The starting design is a 70-residue minibinder set against an Asp23/Gls24 family envelope stress response protein from Eubacteriales.

Target sequence: MQDNPLEQNDLGVIRYNEDVLKTMIGMTLSEVEGVAGFEGRSSGNLLNRKSVSHINKISIEEKNVTIELSIVVEYGLPLRDAAQNVQHKVREVIEAMTDLYVNAVNVTVAGLDIKD

Starting binder: MERPIIIKIFKLGKYYLVLYKKGDKFYIAVFKLEKNGKLEIFLNDKEFSEDKAKKYYKFAKKLIEELEKQ

Predicted structure:
Amino acid sequence: MQDNPLEQNDLGVIRYNEDVLKTMIGMTLSEVEGVAGFEGRSSGNLLNRKSVSHINKISIEEKNVTIELSIVVEYGLPLRDAAQNVQHKVREVIEAMTDLYVNAVNVTVAGLDIKD
Amino acid sequence: MERPIIIKIFKLGKYYLVLYKKGDKFYIAVFKLEKNGKLEIFLNDKEFSEDKAKKYYKFAKKLIEELEKQ
């Protein structure tokens, strides 16, 4: 039973919150070639309704993580390859940096970025 | 009985990032020390090769910088 004691009984306990995971995933997405529109980059020029690459949901249950992403891919690139690259990179970073297990990285291509 | 050898320490705000070695394996610890003395540990006990440790140490440093901006 924990009531905010200032004791060292829990020293060394690993804690991951959603904000840390979101930051890790955002940093990872910014490094994936062909992923566009993250943080509002593609506003107004998308083939679909206006959308940007973003994290839809992060579900954490004990040590298991499920991640749902919507990505905007640069027009003309192989969409399947882009989605798979995102899946692999996100899983790699999380499982390398944490003791969490990634159940799934579900990626939806929500739009194309056409930069004229 | 292997003693940890600290290779690098980086501190920004309340965040600490430590690269250390035990035997032939490398480890990275990232933690935040709160005012009440509570320690939040983000990374520990993951074993890395030297090359992977260099890679993920750089990533961890950027992560701390991003978290501090928030």
């Amino acid at each position: 039973m924990q009531d905010n004691p200032l004791e060292q009984n829990d020293l060394g306990v690993i804690r991951y919150n959603e904000d840390v995971l979101k930051t890790m995933i955002g940093m990872t997405l910014s490094e994936v070639e062909g992923v566009a529109g993250f943080e509002g980059r593609s506003s107004g020029n998308l083939l679909n309704r206006k959308s940007v690459s973003h994290i839809n949901k992060i579900s954490i249950e004990e040590k298991n993580v499920t991640i749902e992403l919507s990505i905007v891919v640069e027009y003309g690139l192989p969409l399947r390859d882009a989605a798979q690259n995102v899946q692999h990179k996100v899983r790699e970073v999380i499982e390398a940096m944490t003791d969490l297990y990634v159940n799934a990285v579900n990626v939806t291509v929500a739009g194309l970025d056409i930069k004229d | 009985m292997e003693r940890p050898i600290i290779i690098k320490i980086f501190k920004l705000g309340k965040y600490y990032l430590v690269l250390y070695k035990k035997g032939d394996k490398f480890y990275i610890a990232v933690f935040k020390l709160e005012k009440n003395g509570k320690l939040e540990i983000f990374l520990n006990d993951k074993e890395f090769s030297e090359d992977k440790a260099k890679k993920y140490y750089k990533f961890a440093k950027k992560l701390i910088e991003e978290l501090e901006k928030q």

Every structure and outcome here comes from computation, not measurement.

The binder's helix lays Y56, F59, L63 and L67 across a largely hydrophobic target surface that includes V20, T23, M24, M27, V93, A96 and M97. Alongside, binder K55 and K62 form salt bridges with target E92 and E31. The binder's fourth strand and the following loop run past target residues 11–15 and 95–98. Each variant is built on, and compared with, the baseline: the best design so far.

## Variant 1: positions 43 and 67

Q: What do L43E and L67V do?

A: Predicted binding is weaker, and the binder cannot be placed reliably. In the baseline, L43 rests on target M97, and L67 on target V20 and T23. A charge beside methionine or valine's shorter reach could be responsible.

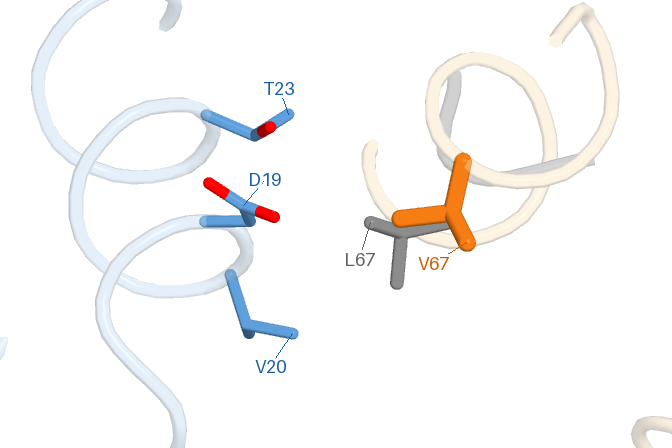
L67V near target D19, V20 and T23, with the old side chain gray, the new one orange and target residues blue. The close-ups each come from a single predicted structure, whose polar contacts are dashed; some don't hold up in repeat predictions, and the text doesn't count them.

## Variant 2: positions 42 and 43

Q: How does the binder take F42Y and L43A?

A: The pair is predicted to be neutral. Y42 keeps the contact with target V20 and adds a backbone hydrogen bond to target Y16. A43 only grazes target M97, and binder I41 loses its hydrogen bond to target R15. Gains and losses may cancel.

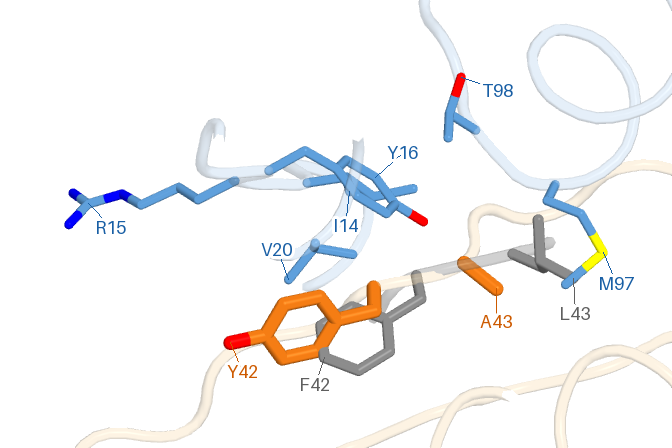
F42Y and L43A with target Y16, V20 and M97.

## Variant 3: positions 42, 59 and 60

Q: What about F42I, F59M and A60L?

A: This is a far poorer predicted binder, with no dependable placement. It gives up the F42 ring beside target V20 and the F59 ring among target M24, M27, V93 and M97. Flexible methionine may fill that site less well, and L60 may crowd target M97, which alanine only brushes.

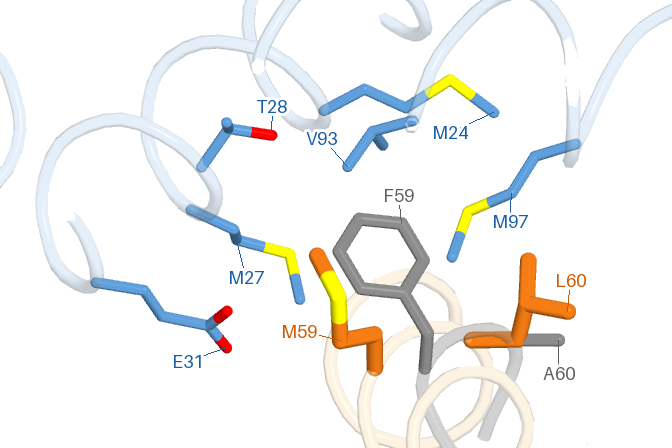
F59M and A60L with target M24, M27, V93 and M97.

## Variant 4: positions 59, 63 and 66

Q: What follows from F59Y, L63V and E66Q?

A: Predicted binding is much weaker, and the arrangement is uncertain. All three original residues lean on target M27. Tyrosine brings a hydroxyl to a greasy site, while valine is shorter than leucine and less suited to helices; either could matter.

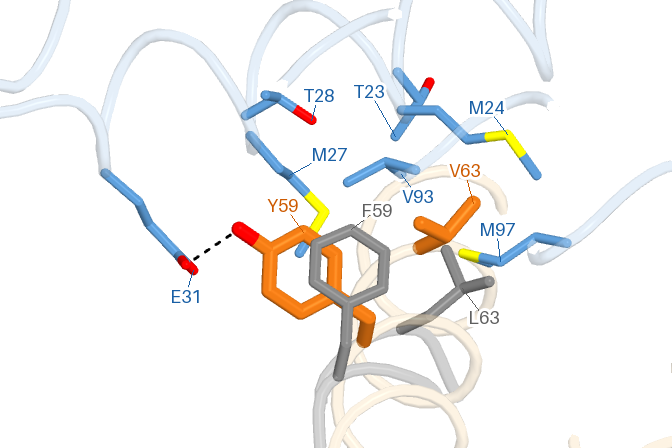
F59Y and L63V with target T23, M24 and M27.

## Variant 5: positions 43, 59 and 62

Q: How do L43G, F59M and K62R fare?

A: They are predicted to be deleterious, and no trustworthy complex emerges. Arginine keeps the charge that pairs with target E31, so suspicion falls more on losing the L43 side chain and F59 ring, both neighbors of target M97.

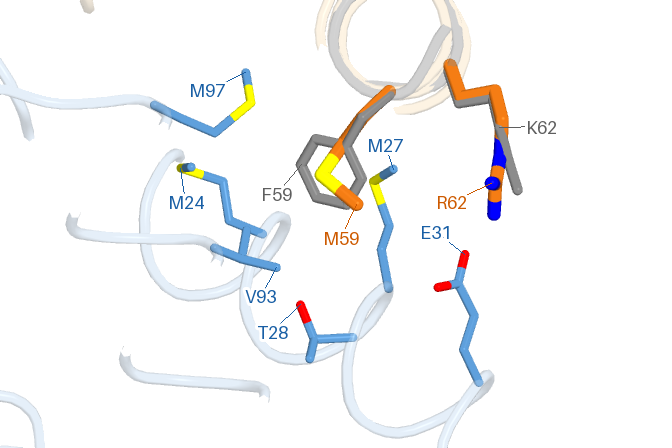
F59M and K62R near target M27, E31 and M97, with the variant laid onto the earlier design's pose.

## Variant 6: positions 56, 59 and 62

Q: What happens with Y56P, F59V and K62L?

A: The result is a much poorer predicted binder whose position is unresolved. The rings covering target M97 disappear, as does the charge facing target E31. Proline, lacking a backbone NH, may also distort the helix.

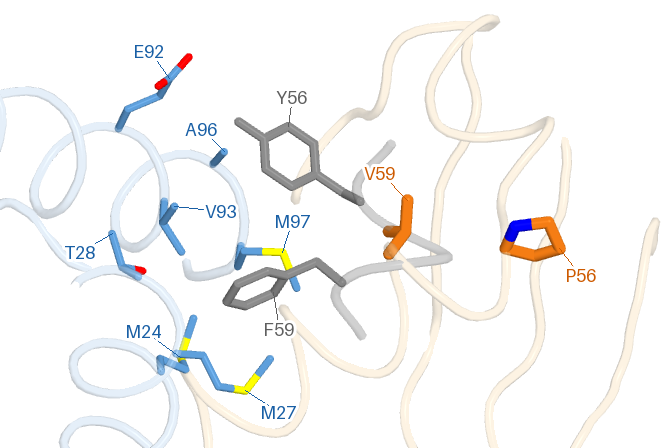
F59V and Y56P near target M27, A96 and M97, with the variant laid onto the earlier design's pose.

## Variant 7: positions 2, 9 and 29

Q: Do E2S, I9T and A29S matter?

A: Predicted binding is about the same. None of these loop and strand positions holds a consistent target contact, before or after. Binder K46 loses its hydrogen bond to target E95, without evident cost.

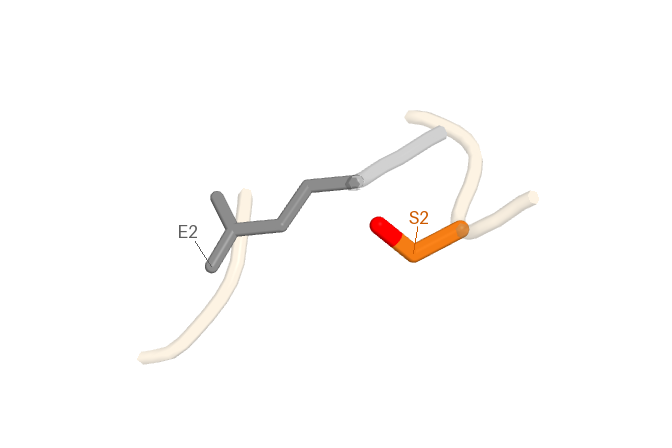
E2S, with no target residue close enough to draw.

## Variant 8: positions 41 and 44

Q: What is the effect of I41Q and N44P?

A: This is a far better predicted binder, and it becomes the baseline. Where N44 meets only target I14, P44 nestles against I14, Y16, T98 and D99. Q41 trades the contacts with target G12 and R15 for I14. Binder P4, I6 and Y20 pick up target L6, while the L43 contact and K55 salt bridge lapse. Proline plausibly stiffens the loop and offers a compact nonpolar surface, though the credit belongs to the pair.

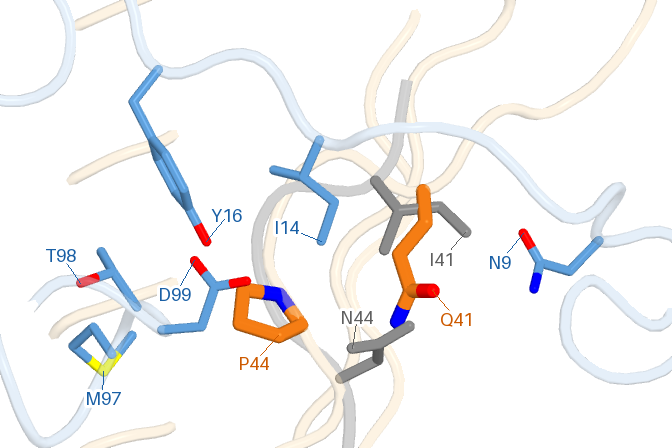
N44P and I41Q with target I14, Y16, T98 and D99, the old binder laid onto the new pose.

## Variant 9: positions 22, 48 and 62

Q: Where do K22I, F48Y and K62R lead?

A: Predicted binding is weaker. Y48 adds a hydrogen bond to the backbone of target A96. R62 pairs with target E31, which the baseline's lysine no longer does, and the K55 bridge returns. However, the contacts with target L6 vanish. Strand position 22 stays off the interface, so any effect of K22I is presumably indirect.

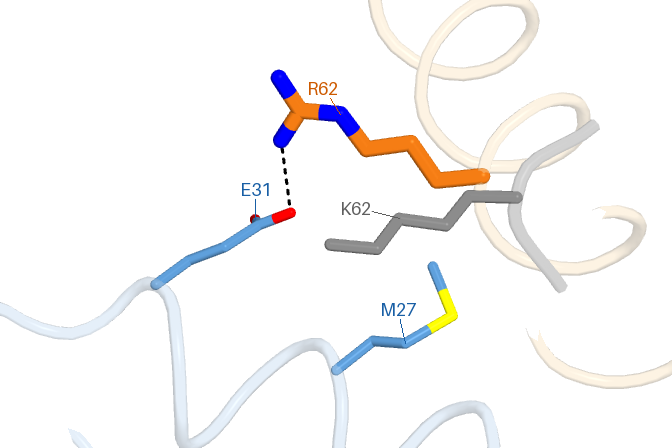
K62R with target M27 and E31.

## Variant 10: positions 42, 48 and 62

Q: And F42L with F48Y and K62R?

A: This combination is predicted to be beneficial, and all three mutations enter the baseline. Y48 again hydrogen-bonds to target A96, while R62 and K55 bridge to target E31 and E92. L42 leaves target V20 and skims I14 and Y16. Since variant 9 shares F48Y and K62R, the difference lies in adding F42L, keeping K22, or both; the contacts do not settle which.

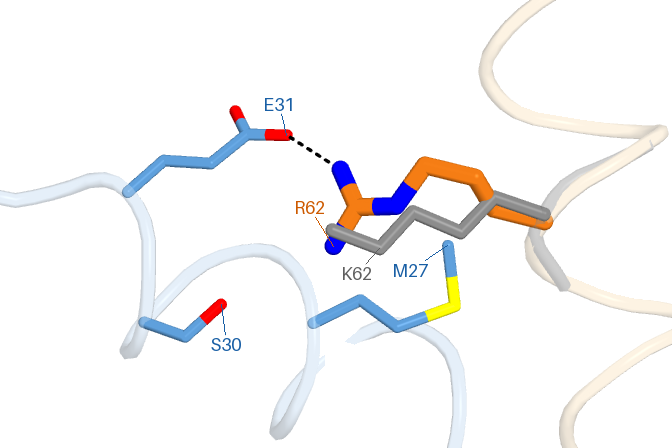
K62R with target M27, S30 and E31, the old binder laid onto the new pose.

## Variant 11: positions 7, 41 and 56

Q: What comes of I7L, Q41N and Y56A?

A: The variant is a poorer predicted binder. A56 still meets target M97 but loses A96, the shorter N41 hardly reaches target I14, and the K55 bridge breaks. Position 7 stays off the interface. Reduced coverage is a likely cause.

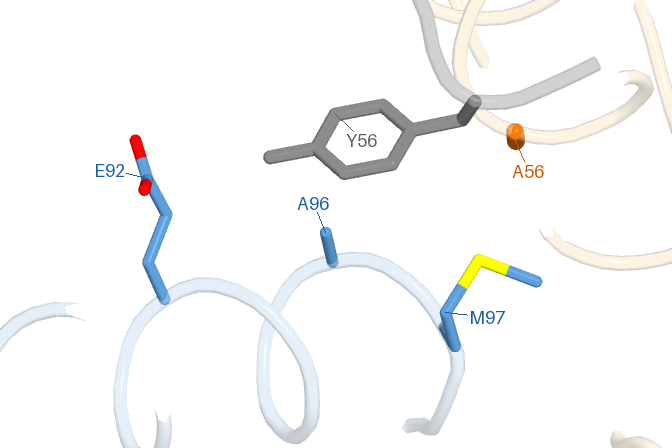
Y56A with target E92, A96 and M97.

## Variant 12: positions 41, 44 and 48

Q: How do Q41I, P44Q and Y48F play out?

A: Predicted binding is far weaker. I41 loses target I14, Q44 makes only glancing contacts where proline sits snugly, and F48 lacks the hydroxyl for bonding to target A96. Together they appear to loosen the loop's hold.

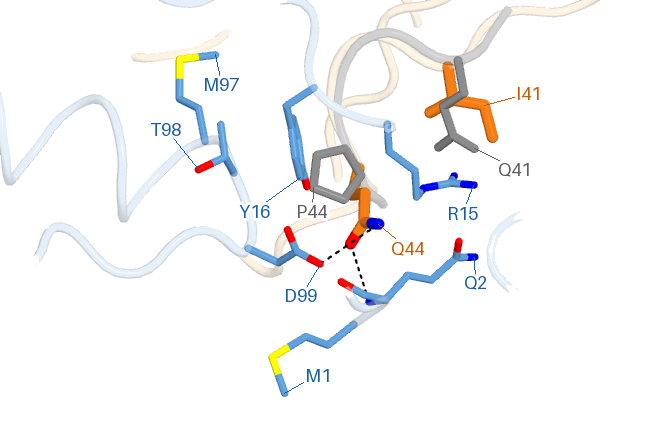
P44Q and Q41I with target R15, Y16, M97 and D99.

## Variant 13: positions 40, 60 and 63

Q: What do E40F, A60E and L63W bring?

A: They are predicted to be strongly deleterious. W63 actually touches more of the target than leucine, adding M97 and a hydrogen bond to the V20 backbone, but binder L67 loses V20. E60 presses a charge against target M97, binder K55 nears the like-charged target K89, and F40 stays clear. Extra contacts may not repay crowding and poorly placed charge.

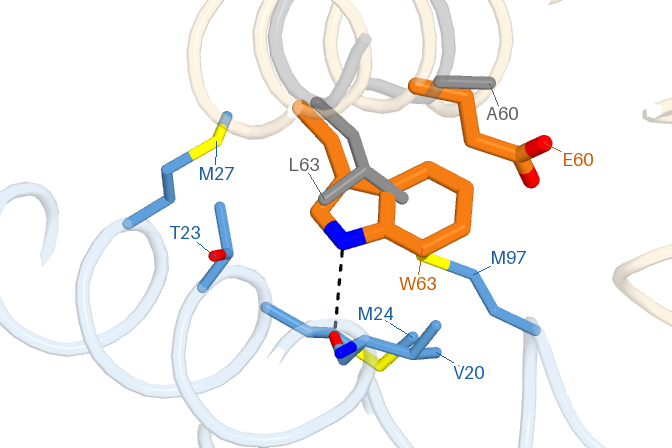
L63W and A60E with target V20, M24, M27 and M97.

## Variant 14: positions 38, 44 and 46

Q: What changes with K38E, P44W and K46S?

A: Predicted binding falls sharply. Despite its size, W44 only brushes the target. S46 hydrogen-bonds to target A96, but gives up lysine's bonds to the backbone of target E95 and T98. Position 38 makes no lasting contact, which points toward the loop mutations.

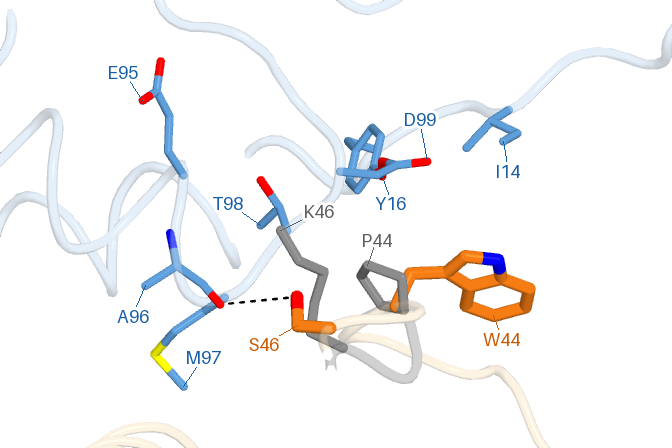
P44W and K46S with target Y16, E95, A96 and T98.

## Variant 15: positions 14 and 56

Q: What is the outcome of K14R and Y56R?

A: This is a much poorer predicted binder. R56 still lies against target A96 and M97, but binder Y48 loses its packing against A96 and the K55 bridge breaks. With binder position 14 off the interface, the likelier cause is a flexible, charged chain replacing a ring on a nonpolar patch.

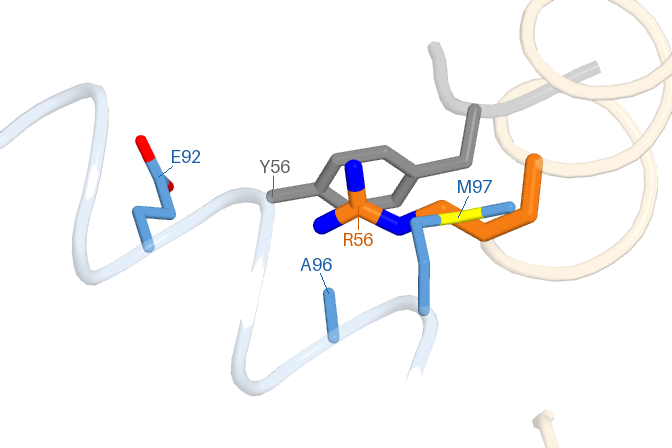
Y56R with target E92, A96 and M97.

## Variant 16: positions 38, 41 and 44

Q: How about K38N, Q41L and P44R?

A: Predicted binding is much weaker. L41 keeps the contact with target I14, and position 38 remains uninvolved. R44 finds no stable partner, even with acidic target D99 nearby, so losing proline's fit is the probable explanation.

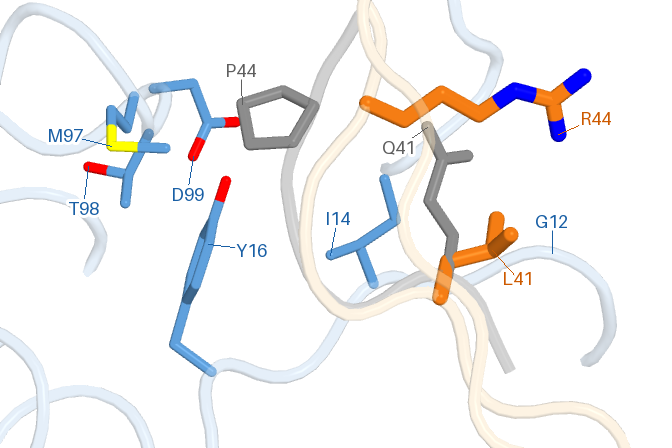
P44R and Q41L with target I14, Y16, T98 and D99.

## Variant 17: positions 46 and 56

Q: What results from K46T and Y56T?

A: The pair is predicted to be highly deleterious. T46 loses the hydrogen bonds to target E95 and T98, T56 keeps target M97 but not A96, and the K55 bridge goes. Threonine seems too short for either role.

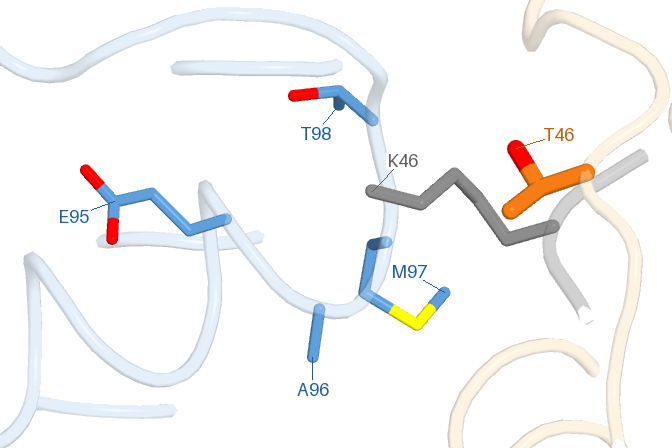
K46T with target E95, M97 and T98.

## The final design

Variant 10 is the best overall. It carries I41Q, F42L, N44P, F48Y and K62R, and is a far better predicted binder than the start, with a confidently modelled interface.

Final binder: MERPIIIKIFKLGKYYLVLYKKGDKFYIAVFKLEKNGKLEQLLPDKEYSEDKAKKYYKFAKRLIEELEKQ

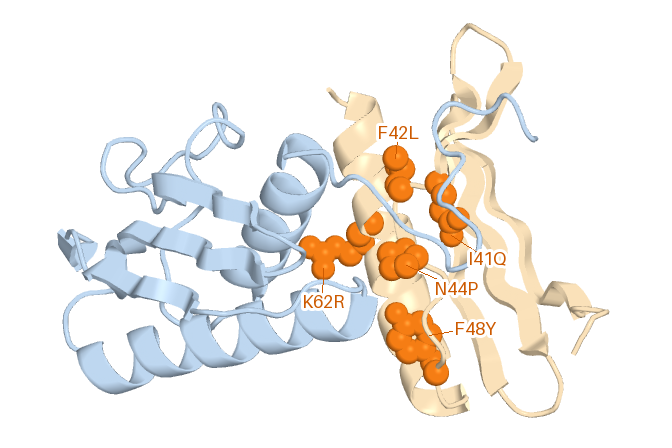
The final complex, with the target pale blue, the binder pale orange and side chains that differ from the start as orange spheres.

## What this target wants

Every variant changes several residues, so preferences at single positions are inferences.

On the binder's helix, the predictions favor aromatic Y56 over target A96 and M97, F59 among the target's methionines, leucines at 63 and 67, and a small residue at 60. At the edges, positive K55 and R62 meet target E92 and E31, while E66 and Q70 reach target T23.

In the binder's strand and loop, they favor Q41 beside target I14 and compact, rigid P44 against target I14, Y16, T98 and D99. Long K46 and hydroxyl-bearing Y48 supply hydrogen bonds to the target backbone at E95, A96 and T98.

The predictions argue against replacing P44, shortening K46, removing the rings at 56 and 59, or putting extra bulk or charge on the hydrophobic patch. A longer list of contacts does not by itself mean stronger predicted binding.